User: An arginine juts from the helical face of this target, a ribosomal protein L7Ae/L30e/S12e/Gadd45 domain-containing protein from a Clostridiales bacterium.

The target sequence is: MNDQKVKGMIGLAVRARQAAAGSDACRILIRSGECGVLLIDSGTADNTRKKAEEMCERTGTPRRILPEGLIEAATGKSNMILGIRKGSFAEQILKESMNEE

The starting nanobody is: QVQLQESGGGLVQAGGSLRLSCAASGSISSIFYTGWYRQAPGKEREFVAAITTDGTPFYADSVKGRFTISRDNAKNTVYLQMNSLKPEDTAVYYCAVFSFSGGIREYWGQGTQVTVSS

Structure prediction before any mutation:
Amino acid sequence: MNDQKVKGMIGLAVRARQAAAGSDACRILIRSGECGVLLIDSGTADNTRKKAEEMCERTGTPRRILPEGLIEAATGKSNMILGIRKGSFAEQILKESMNEE
Amino acid sequence: QVQLQESGGGLVQAGGSLRLSCAASGSISSIFYTGWYRQAPGKEREFVAAITTDGTPFYADSVKGRFTISRDNAKNTVYLQMNSLKPEDTAVYYCAVFSFSGGIREYWGQGTQVTVSS
């Protein structure tokens, strides 16, 4: 994964109003079927991460675990979880984030 | 540092077309994408379109099908072709670039006025 490229894509998505920040906004986006990828900071508390991952699996929403601090650097906010709306931004972020577990 | 120069704004009747240009100079090797934003009086600045250095375009829903973003890498210039213009497209249009240089940096142009009369 190219961290700088992913960070830039996230920053662009935020500035294009394609991102939902925080657990509540992400839940709404996922349940509406409009979430193209859920981004999770690797430093997220275990219970929070597990709930987010379960919701993604139940709905078929792609997820990415990102290096600690990358989401905050890209958004300027302390949110640990960021949902990206379906569309070109989410597709590009998925492509660039190299999802290998 | 990056310097941006917008051009191509003006007054046009509804249904008309304009082409905006954004020429970048300076420390441009780390530019990652170039975008257009607009701000109407009393409103927040909103995203219009962006293009990555490899040519991938992004559009706001409000302009899809009417606006086309493109780039000429040899001239370090990004274009926004605006067709089927509407009075609600009236705004100051700003070019912005995102670059990586010890972190994410944003650079903004001074803006160019687009006025669409009915």
């Amino acid at each position: 994964m190219n961290d700088q490229k992913v960070k830039g894509m996230i920053g662009l998505a935020v500035r294009a109003r394609q991102a939902a920040a925080g657990s509540d906004a992400c839940r709404i986006l996922i349940r509406s079927g409009e979430c193209g990828v859920l981004l999770i900071d690797s430093g997220t508390a275990d219970n929070t991460r597990k709930k987010a991952e379960e919701m993604c699996e139940r709905t078929g929403t792609p997820r990415r675990i990102l290096p600690e601090g990358l989401i905050e650097a890209a958004t300027g906010k302390s949110n640990m979880i960021l949902g990206i709306r379906k569309g070109s931004f989410a597709e590009q972020i998925l492509k660039e984030s190299m999802n290998e577990e | 540092q990056v310097q941006l120069q917008e051009s191509g704004g003006g007054l046009v009747q509804a249904g008309g077309s304009l082409r905006l240009s954004c020429a970048a100079s300076g420390s441009i090797s780390s530019i990652f994408y170039t975008g257009w934003y607009r701000q109407a009086p009393g409103k927040e600045r909103e995203f219009v379109a962006a293009i990555t250095t490899d040519g991938t375009p992004f559009y706001a829903d409000s302009v899809k099908g009417r606006f086309t973003i493109s780039r000429d890498n040899a001239k370090n210039t990004v274009y926004l072709q605006m067709n089927s213009l509407k009075p609600e497209d009236t705004a100051v249009y700003y070019c912005a670039v995102f670059s990586f240089s010890g972190g994410i940096r944003e650079y903004w142009g001074q803006g160019t006025q687009v006025t669409v009369s009915s």

How do they meet?

Reply: That arginine, the target's Arg15, lies against binder Tyr37 and Phe98 and forms a salt bridge with Glu106. Nearby, target Met9, Leu12 and Phe89 offer a hydrophobic surface. Numbering runs sequentially along each chain, without an antibody scheme. All structures and outcomes here come from computed models, with nothing measured.

User: Each step alters the parent, the best binder so far. What does the replacement Y33I in CDR1 do?

Reply: It comes out behind in the prediction. Tyr33 rests against target Leu12, while the isoleucine variant has no reliable placement. Hydrophobic character alone is apparently not enough here.

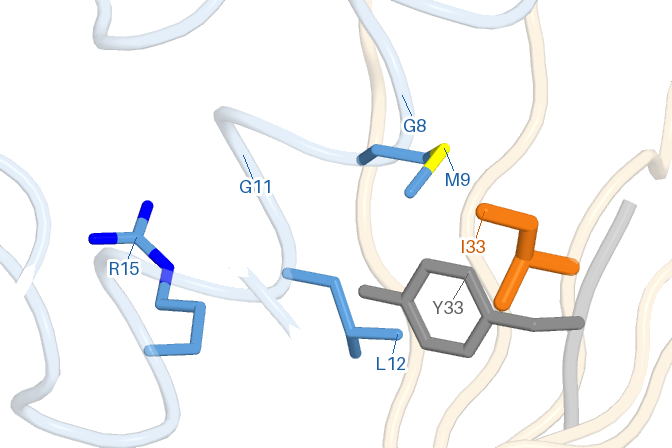
Y33I beside target Leu12 and Arg15, with the old side chain gray, the new one orange and target residues blue. Here and below, any dashes link polar atoms that lie close in one sampled model; the discussion ignores those that don't recur across predictions.

User: What about F100W, I104S and E106Q in CDR3?

Reply: Computed binding goes down. In the parent, Phe100 covers target Lys7 and Gly8, Ile104 meets Ala74, and Glu106 pairs with Arg15. Glutamine cannot keep that charge pairing, but the variant's position is uncertain and no single replacement can be blamed.

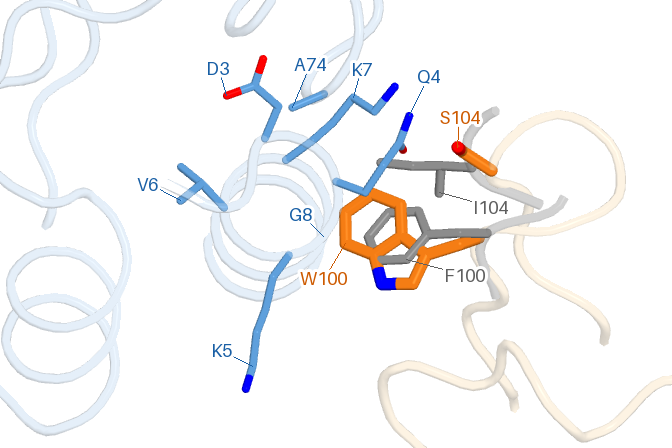
F100W and I104S overlaid on the parent's pose, near target Lys7, Gly8 and Ala74.

User: And T52M and F58W in CDR2, with F100S?

Reply: This variant scores below the parent, and the model cannot place it firmly. Thr52 only grazes target Met9, whereas Phe58 nestles among Met9, Leu12, Ser88, Phe89 and Gln92. Tryptophan may crowd that site, and serine gives up the ring at 100.

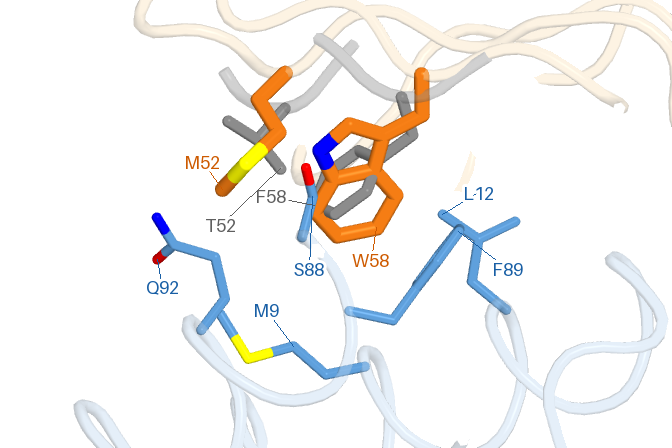
F58W and T52M near target Met9, Leu12 and Phe89.

User: How do F98W, F100E and I104E fare?

Reply: They are predicted to destabilize the complex, leaving the pose unsettled. The original side chains lie against target Arg15, Lys7, Gly8 and Ala74. Putting glutamates on such close contacts may cost more in lost hydration than nearby positive charges repay.

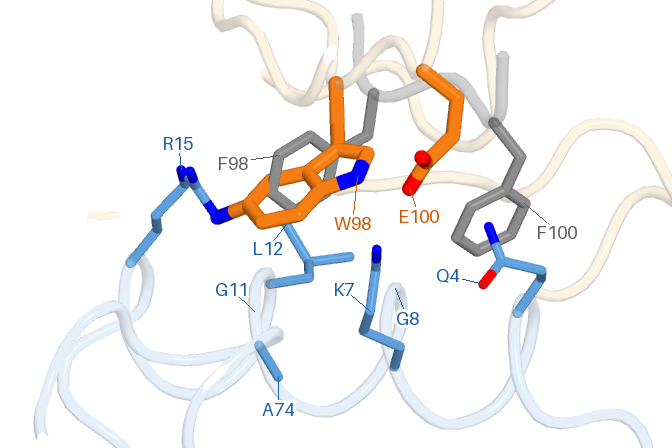
F100E and F98W near target Lys7, Gly8 and Arg15.

User: Suppose we combine Y33L, F100M and E106R?

Reply: The binder is far less likely to bind, by the model. The rings against target Leu12 and Gly8 are gone, and an arginine replaces the partner of target Arg15. Repulsion is plausible, though there is no dependable pose to confirm it.

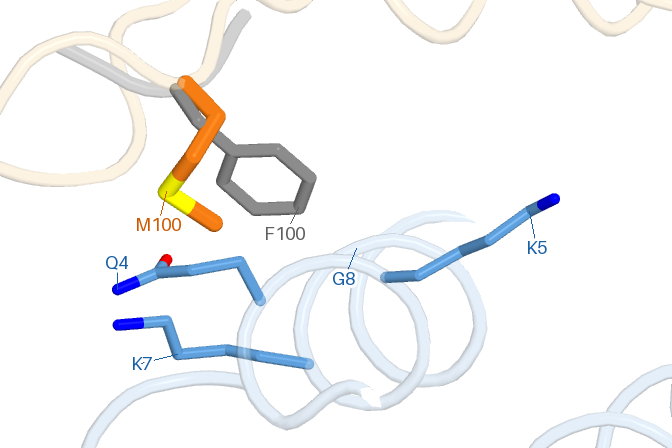
F100M overlaid on the parent's pose, near target Lys7 and Gly8.

User: What happens with Y33S, F58R and E106N?

Reply: Computed binding goes down sharply, and no clear arrangement emerges. Serine shortens the side chain facing target Leu12, arginine brings charge to the position beside Met9 and Phe89, and asparagine cannot form the salt bridge to Arg15. Any of these could contribute.

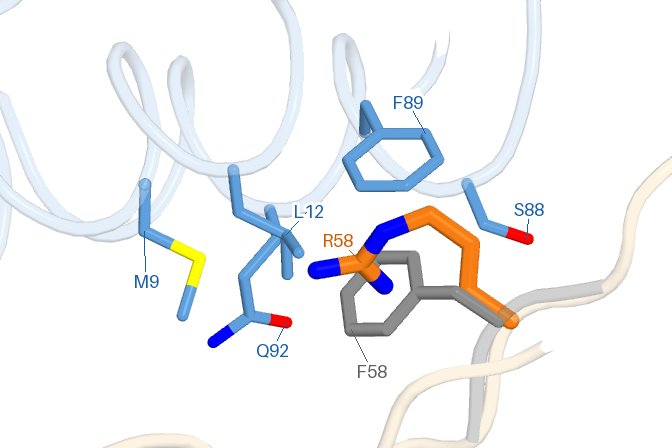
F58R overlaid on the parent's pose, among target Met9, Leu12 and Phe89.

User: And A50D, F58L and I104H?

Reply: That combination comes out far behind in the prediction. Ala50 and Phe58 both touch target Leu12, and Ile104 touches Ala74. The replacements make this surface more polar and remove a ring, but without a trustworthy pose their effects cannot be separated.

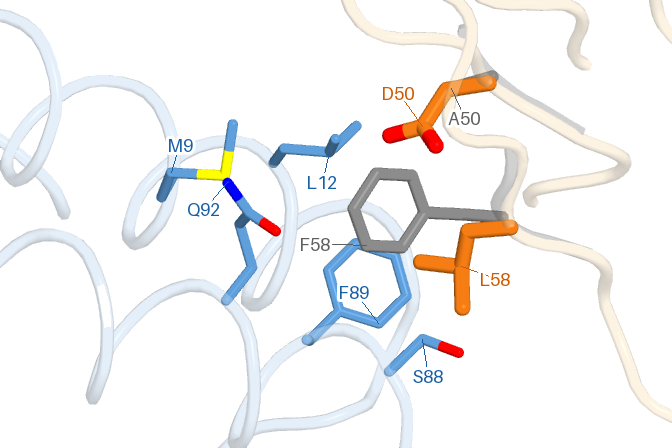
F58L and A50D overlaid on the parent's pose, near target Leu12 and Phe89.

User: What does F58Y do alone?

Reply: It scores below the parent, with its placement in doubt. Tyrosine adds only a hydroxyl, which suggests that the site around target Met9 and Phe89 lacks room or a hydrogen-bond partner for it.

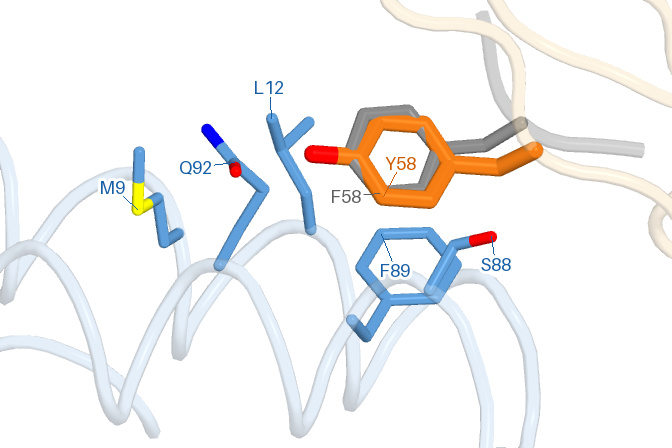
F58Y among target Met9, Leu12, Ser88, Phe89 and Gln92.

User: How about T56Q, F98I and E106L?

Reply: These are predicted to destabilize the complex greatly. Thr56 merely brushes target Gln92, but Phe98 and Glu106 give Arg15 an aromatic face and a countercharge. Losing both is a likely cost, although the new geometry is unresolved.

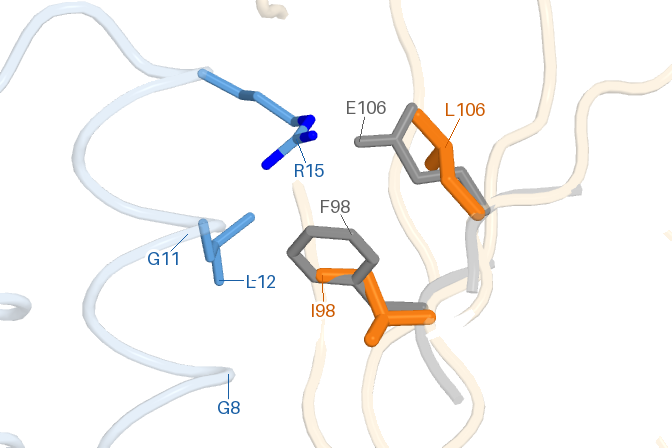
F98I and E106L overlaid on the parent's pose, near target Leu12 and Arg15.

User: What comes of F32Y, F98W and F100H?

Reply: Computed binding stays about level. Residue 32 shifts from target Gly8 and Met9 to Gln4, and residue 98 from Arg15 to Lys7 and Ala74. His100 keeps no lasting contact. Gains and losses may cancel, and the parent is retained.

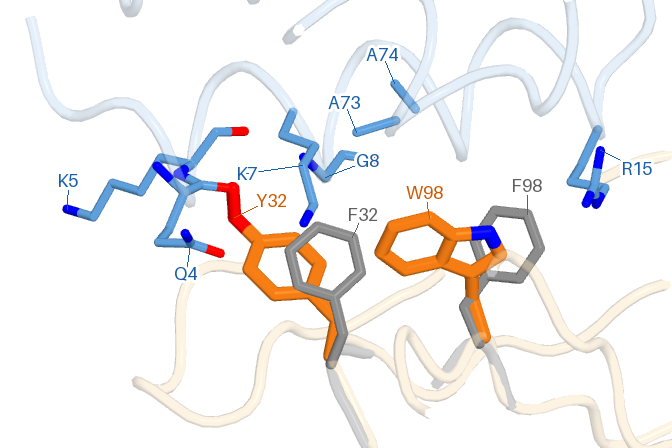
F98W and F32Y, with the old binder overlaid on the new pose, near target Gln4, Lys7 and Ala74.

User: And F32L, F58Y and F100Y?

Reply: This one is less likely to bind, by the model, and has no well-defined pose. All the replaced phenylalanines touch the target helix running from Lys7 to Leu12. F58Y is unfavorable alone, so it may account for the decline.

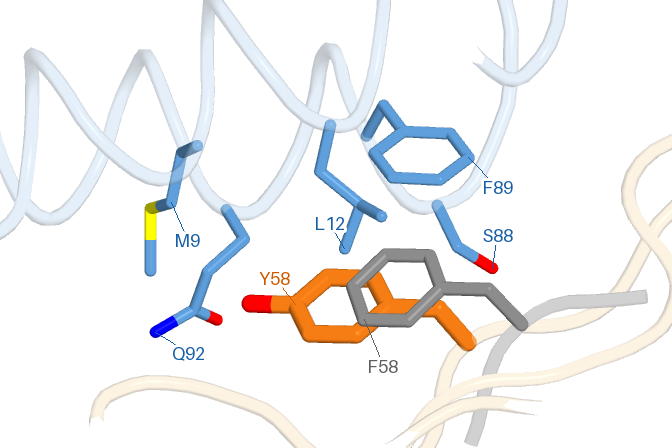
F58Y near target Met9, Phe89 and Gln92.

User: What about Y33N, T53S and I104L?

Reply: The variant comes out far ahead in the prediction and becomes the parent. Asn33 still meets target Leu12, residue 53 remains without steady contact, and residue 104 leaves Ala74 to graze Arg15. Binder Asp54 now reaches Lys5, and Thr56 settles against Met9 and Gln92, while Phe58 loses Leu12 and Glu106 loses its packing against Arg15. The nanobody seems to sit differently, but this step cannot say which replacement is responsible.

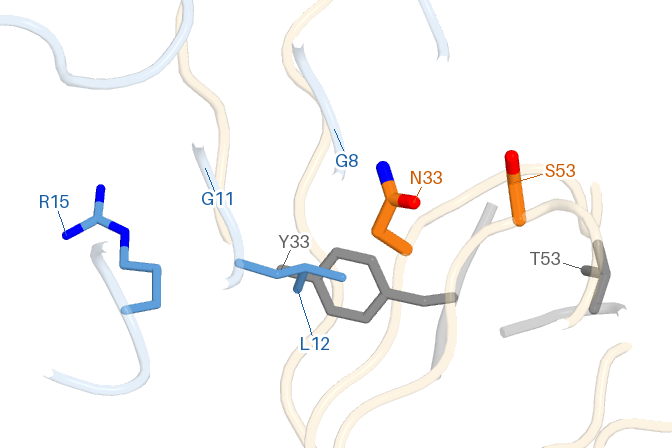
Y33N and T53S, with target Gly8, Gly11, Leu12 and Arg15.

User: What if N33Y puts the tyrosine back?

Reply: Computed binding goes down steeply, so Asn33 matters in this parent. Tyrosine actually touches more, spanning target Gly8, Met9 and Leu12 and hydrogen bonding to the backbone of Lys5 and Met9. However, binder Tyr37 loses its hydrogen bond to the Arg15 backbone, Asp54 leaves Lys5, and Thr56 leaves Met9. The ring may prevent a better fit elsewhere.

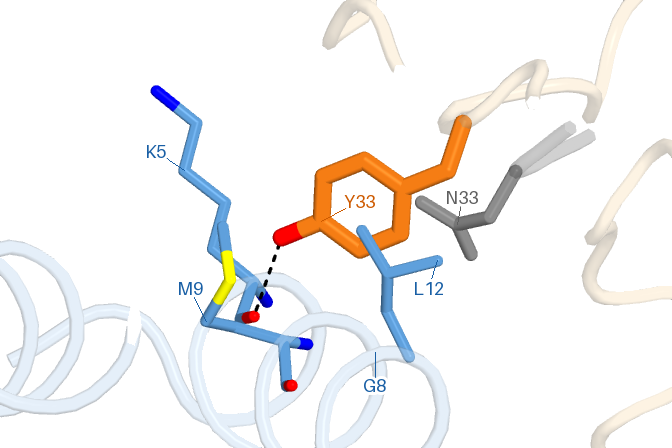
N33Y near target Lys5, Gly8, Met9 and Leu12.

User: How does F58Y behave in this parent?

Reply: It scores far below it. The ring keeps target Met9, Phe89 and Gln92 but loses Ser88. Binder Tyr37 gains Ala16 while giving up its bond to the Arg15 backbone, and Thr56 loses Met9 and Gln92. The hydroxyl appears to disturb the wider interface.

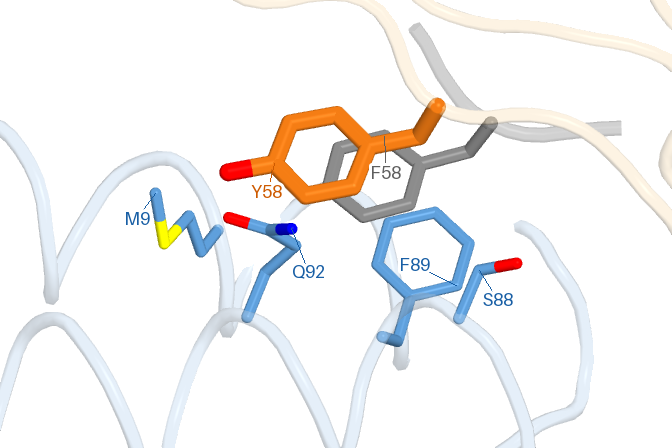
F58Y beside target Met9, Ser88, Phe89 and Gln92.

User: And A50D by itself?

Reply: The prediction is essentially unchanged, and the parent stays. Ala50 touches target Leu12, whereas Asp50 hydrogen bonds to Ser88 in a different pose. The tie therefore does not show that a charge fits beside Leu12.

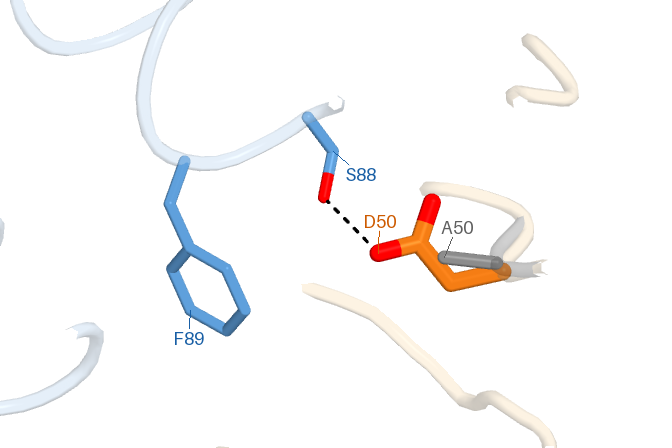
A50D, with the old binder overlaid on the new pose, near target Ser88 and Phe89.

User: What do N33I, F58H and L104F give?

Reply: A design much less likely to bind, by the model, with no secure placement. It gives up the asparagine at target Leu12, puts a polar ring at the position facing Met9 and Phe89, and adds bulk near Arg15. The individual costs are unknown.

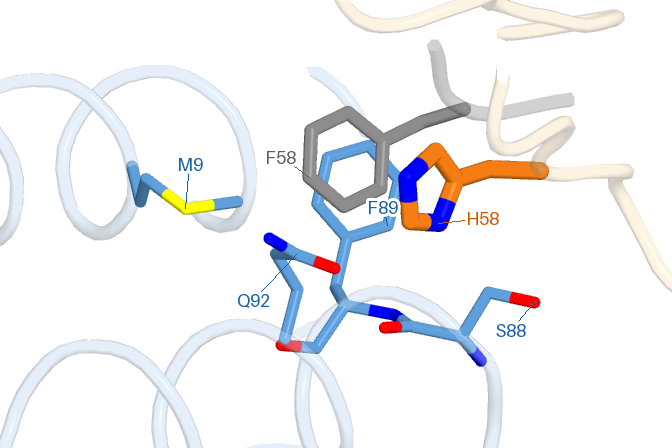
F58H near target Met9, Ser88, Phe89 and Gln92.

User: What about S101P in CDR3?

Reply: It is predicted to destabilize the complex severely. Ser101 hydrogen bonds to target Gln4, while proline only skims Lys7 and Ala73. Binder Tyr37 also loses its bond to the Arg15 backbone. Proline has no hydrogen-bond donor and restricts the loop, and either could matter.

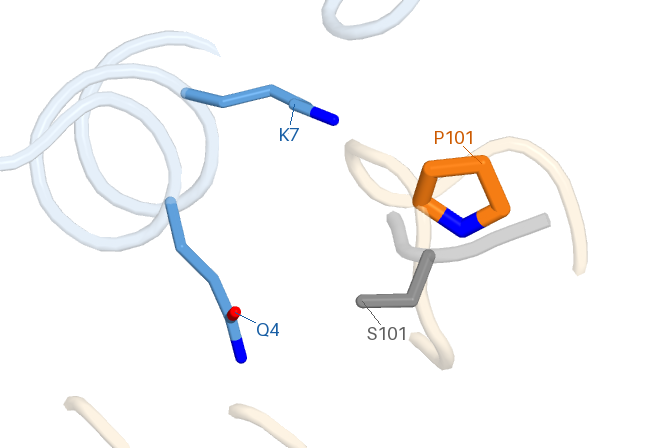
S101P near target Gln4 and Lys7.

User: And T52M alone?

Reply: Computed binding goes up, and this becomes the parent. Thr52 lightly touches target Met9 and Leu12, while methionine lies along Lys5, Gly8 and Met9. Its flexible chain probably fills space over the glycine. Binder Thr56 gains a hydrogen bond to Lys5, the Tyr59 backbone gains one to Ser88, and Phe58 regains Leu12. Packing is lost between Asp54 and Lys5, Thr56 and Met9, and Phe100 and Lys7. The earlier setback involving T52M thus probably reflects its companion replacements or the different parent.

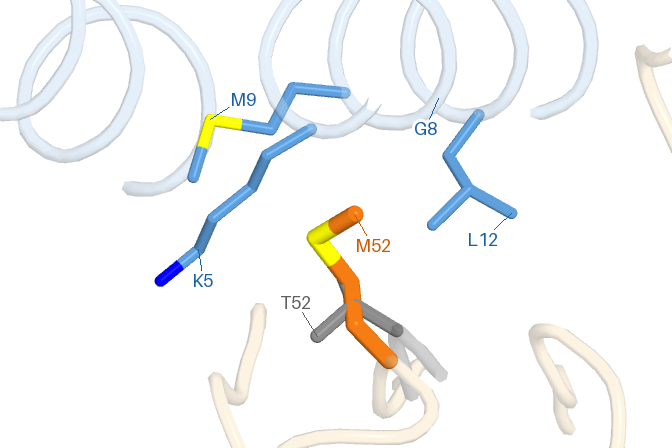
T52M beside target Lys5, Gly8, Met9 and Leu12.

User: Which design is best overall?

Reply: The one carrying Y33N, T52M, T53S and I104L. It comes out far ahead of the start in the prediction, with a confidently modeled interface.

Its sequence is: QVQLQESGGGLVQAGGSLRLSCAASGSISSIFNTGWYRQAPGKEREFVAAIMSDGTPFYADSVKGRFTISRDNAKNTVYLQMNSLKPEDTAVYYCAVFSFSGGLREYWGQGTQVTVSS

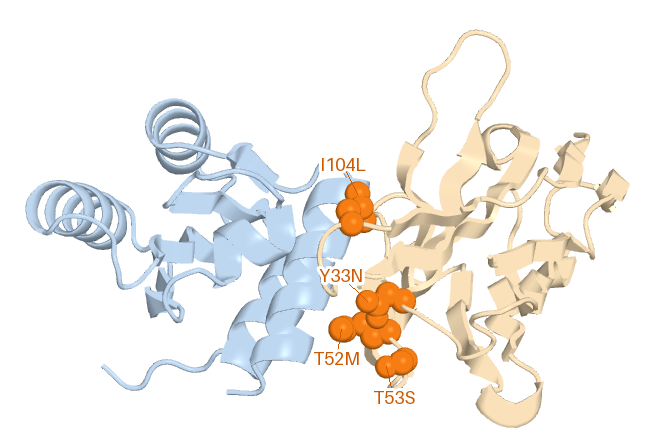
The final complex, with the target pale blue, the binder pale orange and side chains that differ from the start as orange spheres.

User: What does this target want from a binder?

Reply: The predictions favor close hydrophobic cover for its helical face. Binder Phe58 sits among target Met9, Leu12 and Phe89, Phe47 covers Ala16 and Phe89, and Phe100 lies over Gly8, Gly11 and Leu12. Beside Leu12 are a small Ala50 and Asn33, which is preferred to tyrosine. At 52, methionine's longer reach is preferred to threonine.

Target Arg15 is held by binder Tyr37, Phe98 and Glu106, which supply rings, a hydrogen bond to its backbone and a negative charge. Around the edge, binder Glu44, Asp54 and Lys64 form salt bridges with target Arg17, Lys5 and Glu91, respectively, though none is tested alone.

The predictions argue against even an added hydroxyl at 58, and against proline at 101. Every variant lacking Glu106 also falls behind, though always with other replacements present. Above all, they disfavor extra local contact that comes at the expense of the fit across the whole site.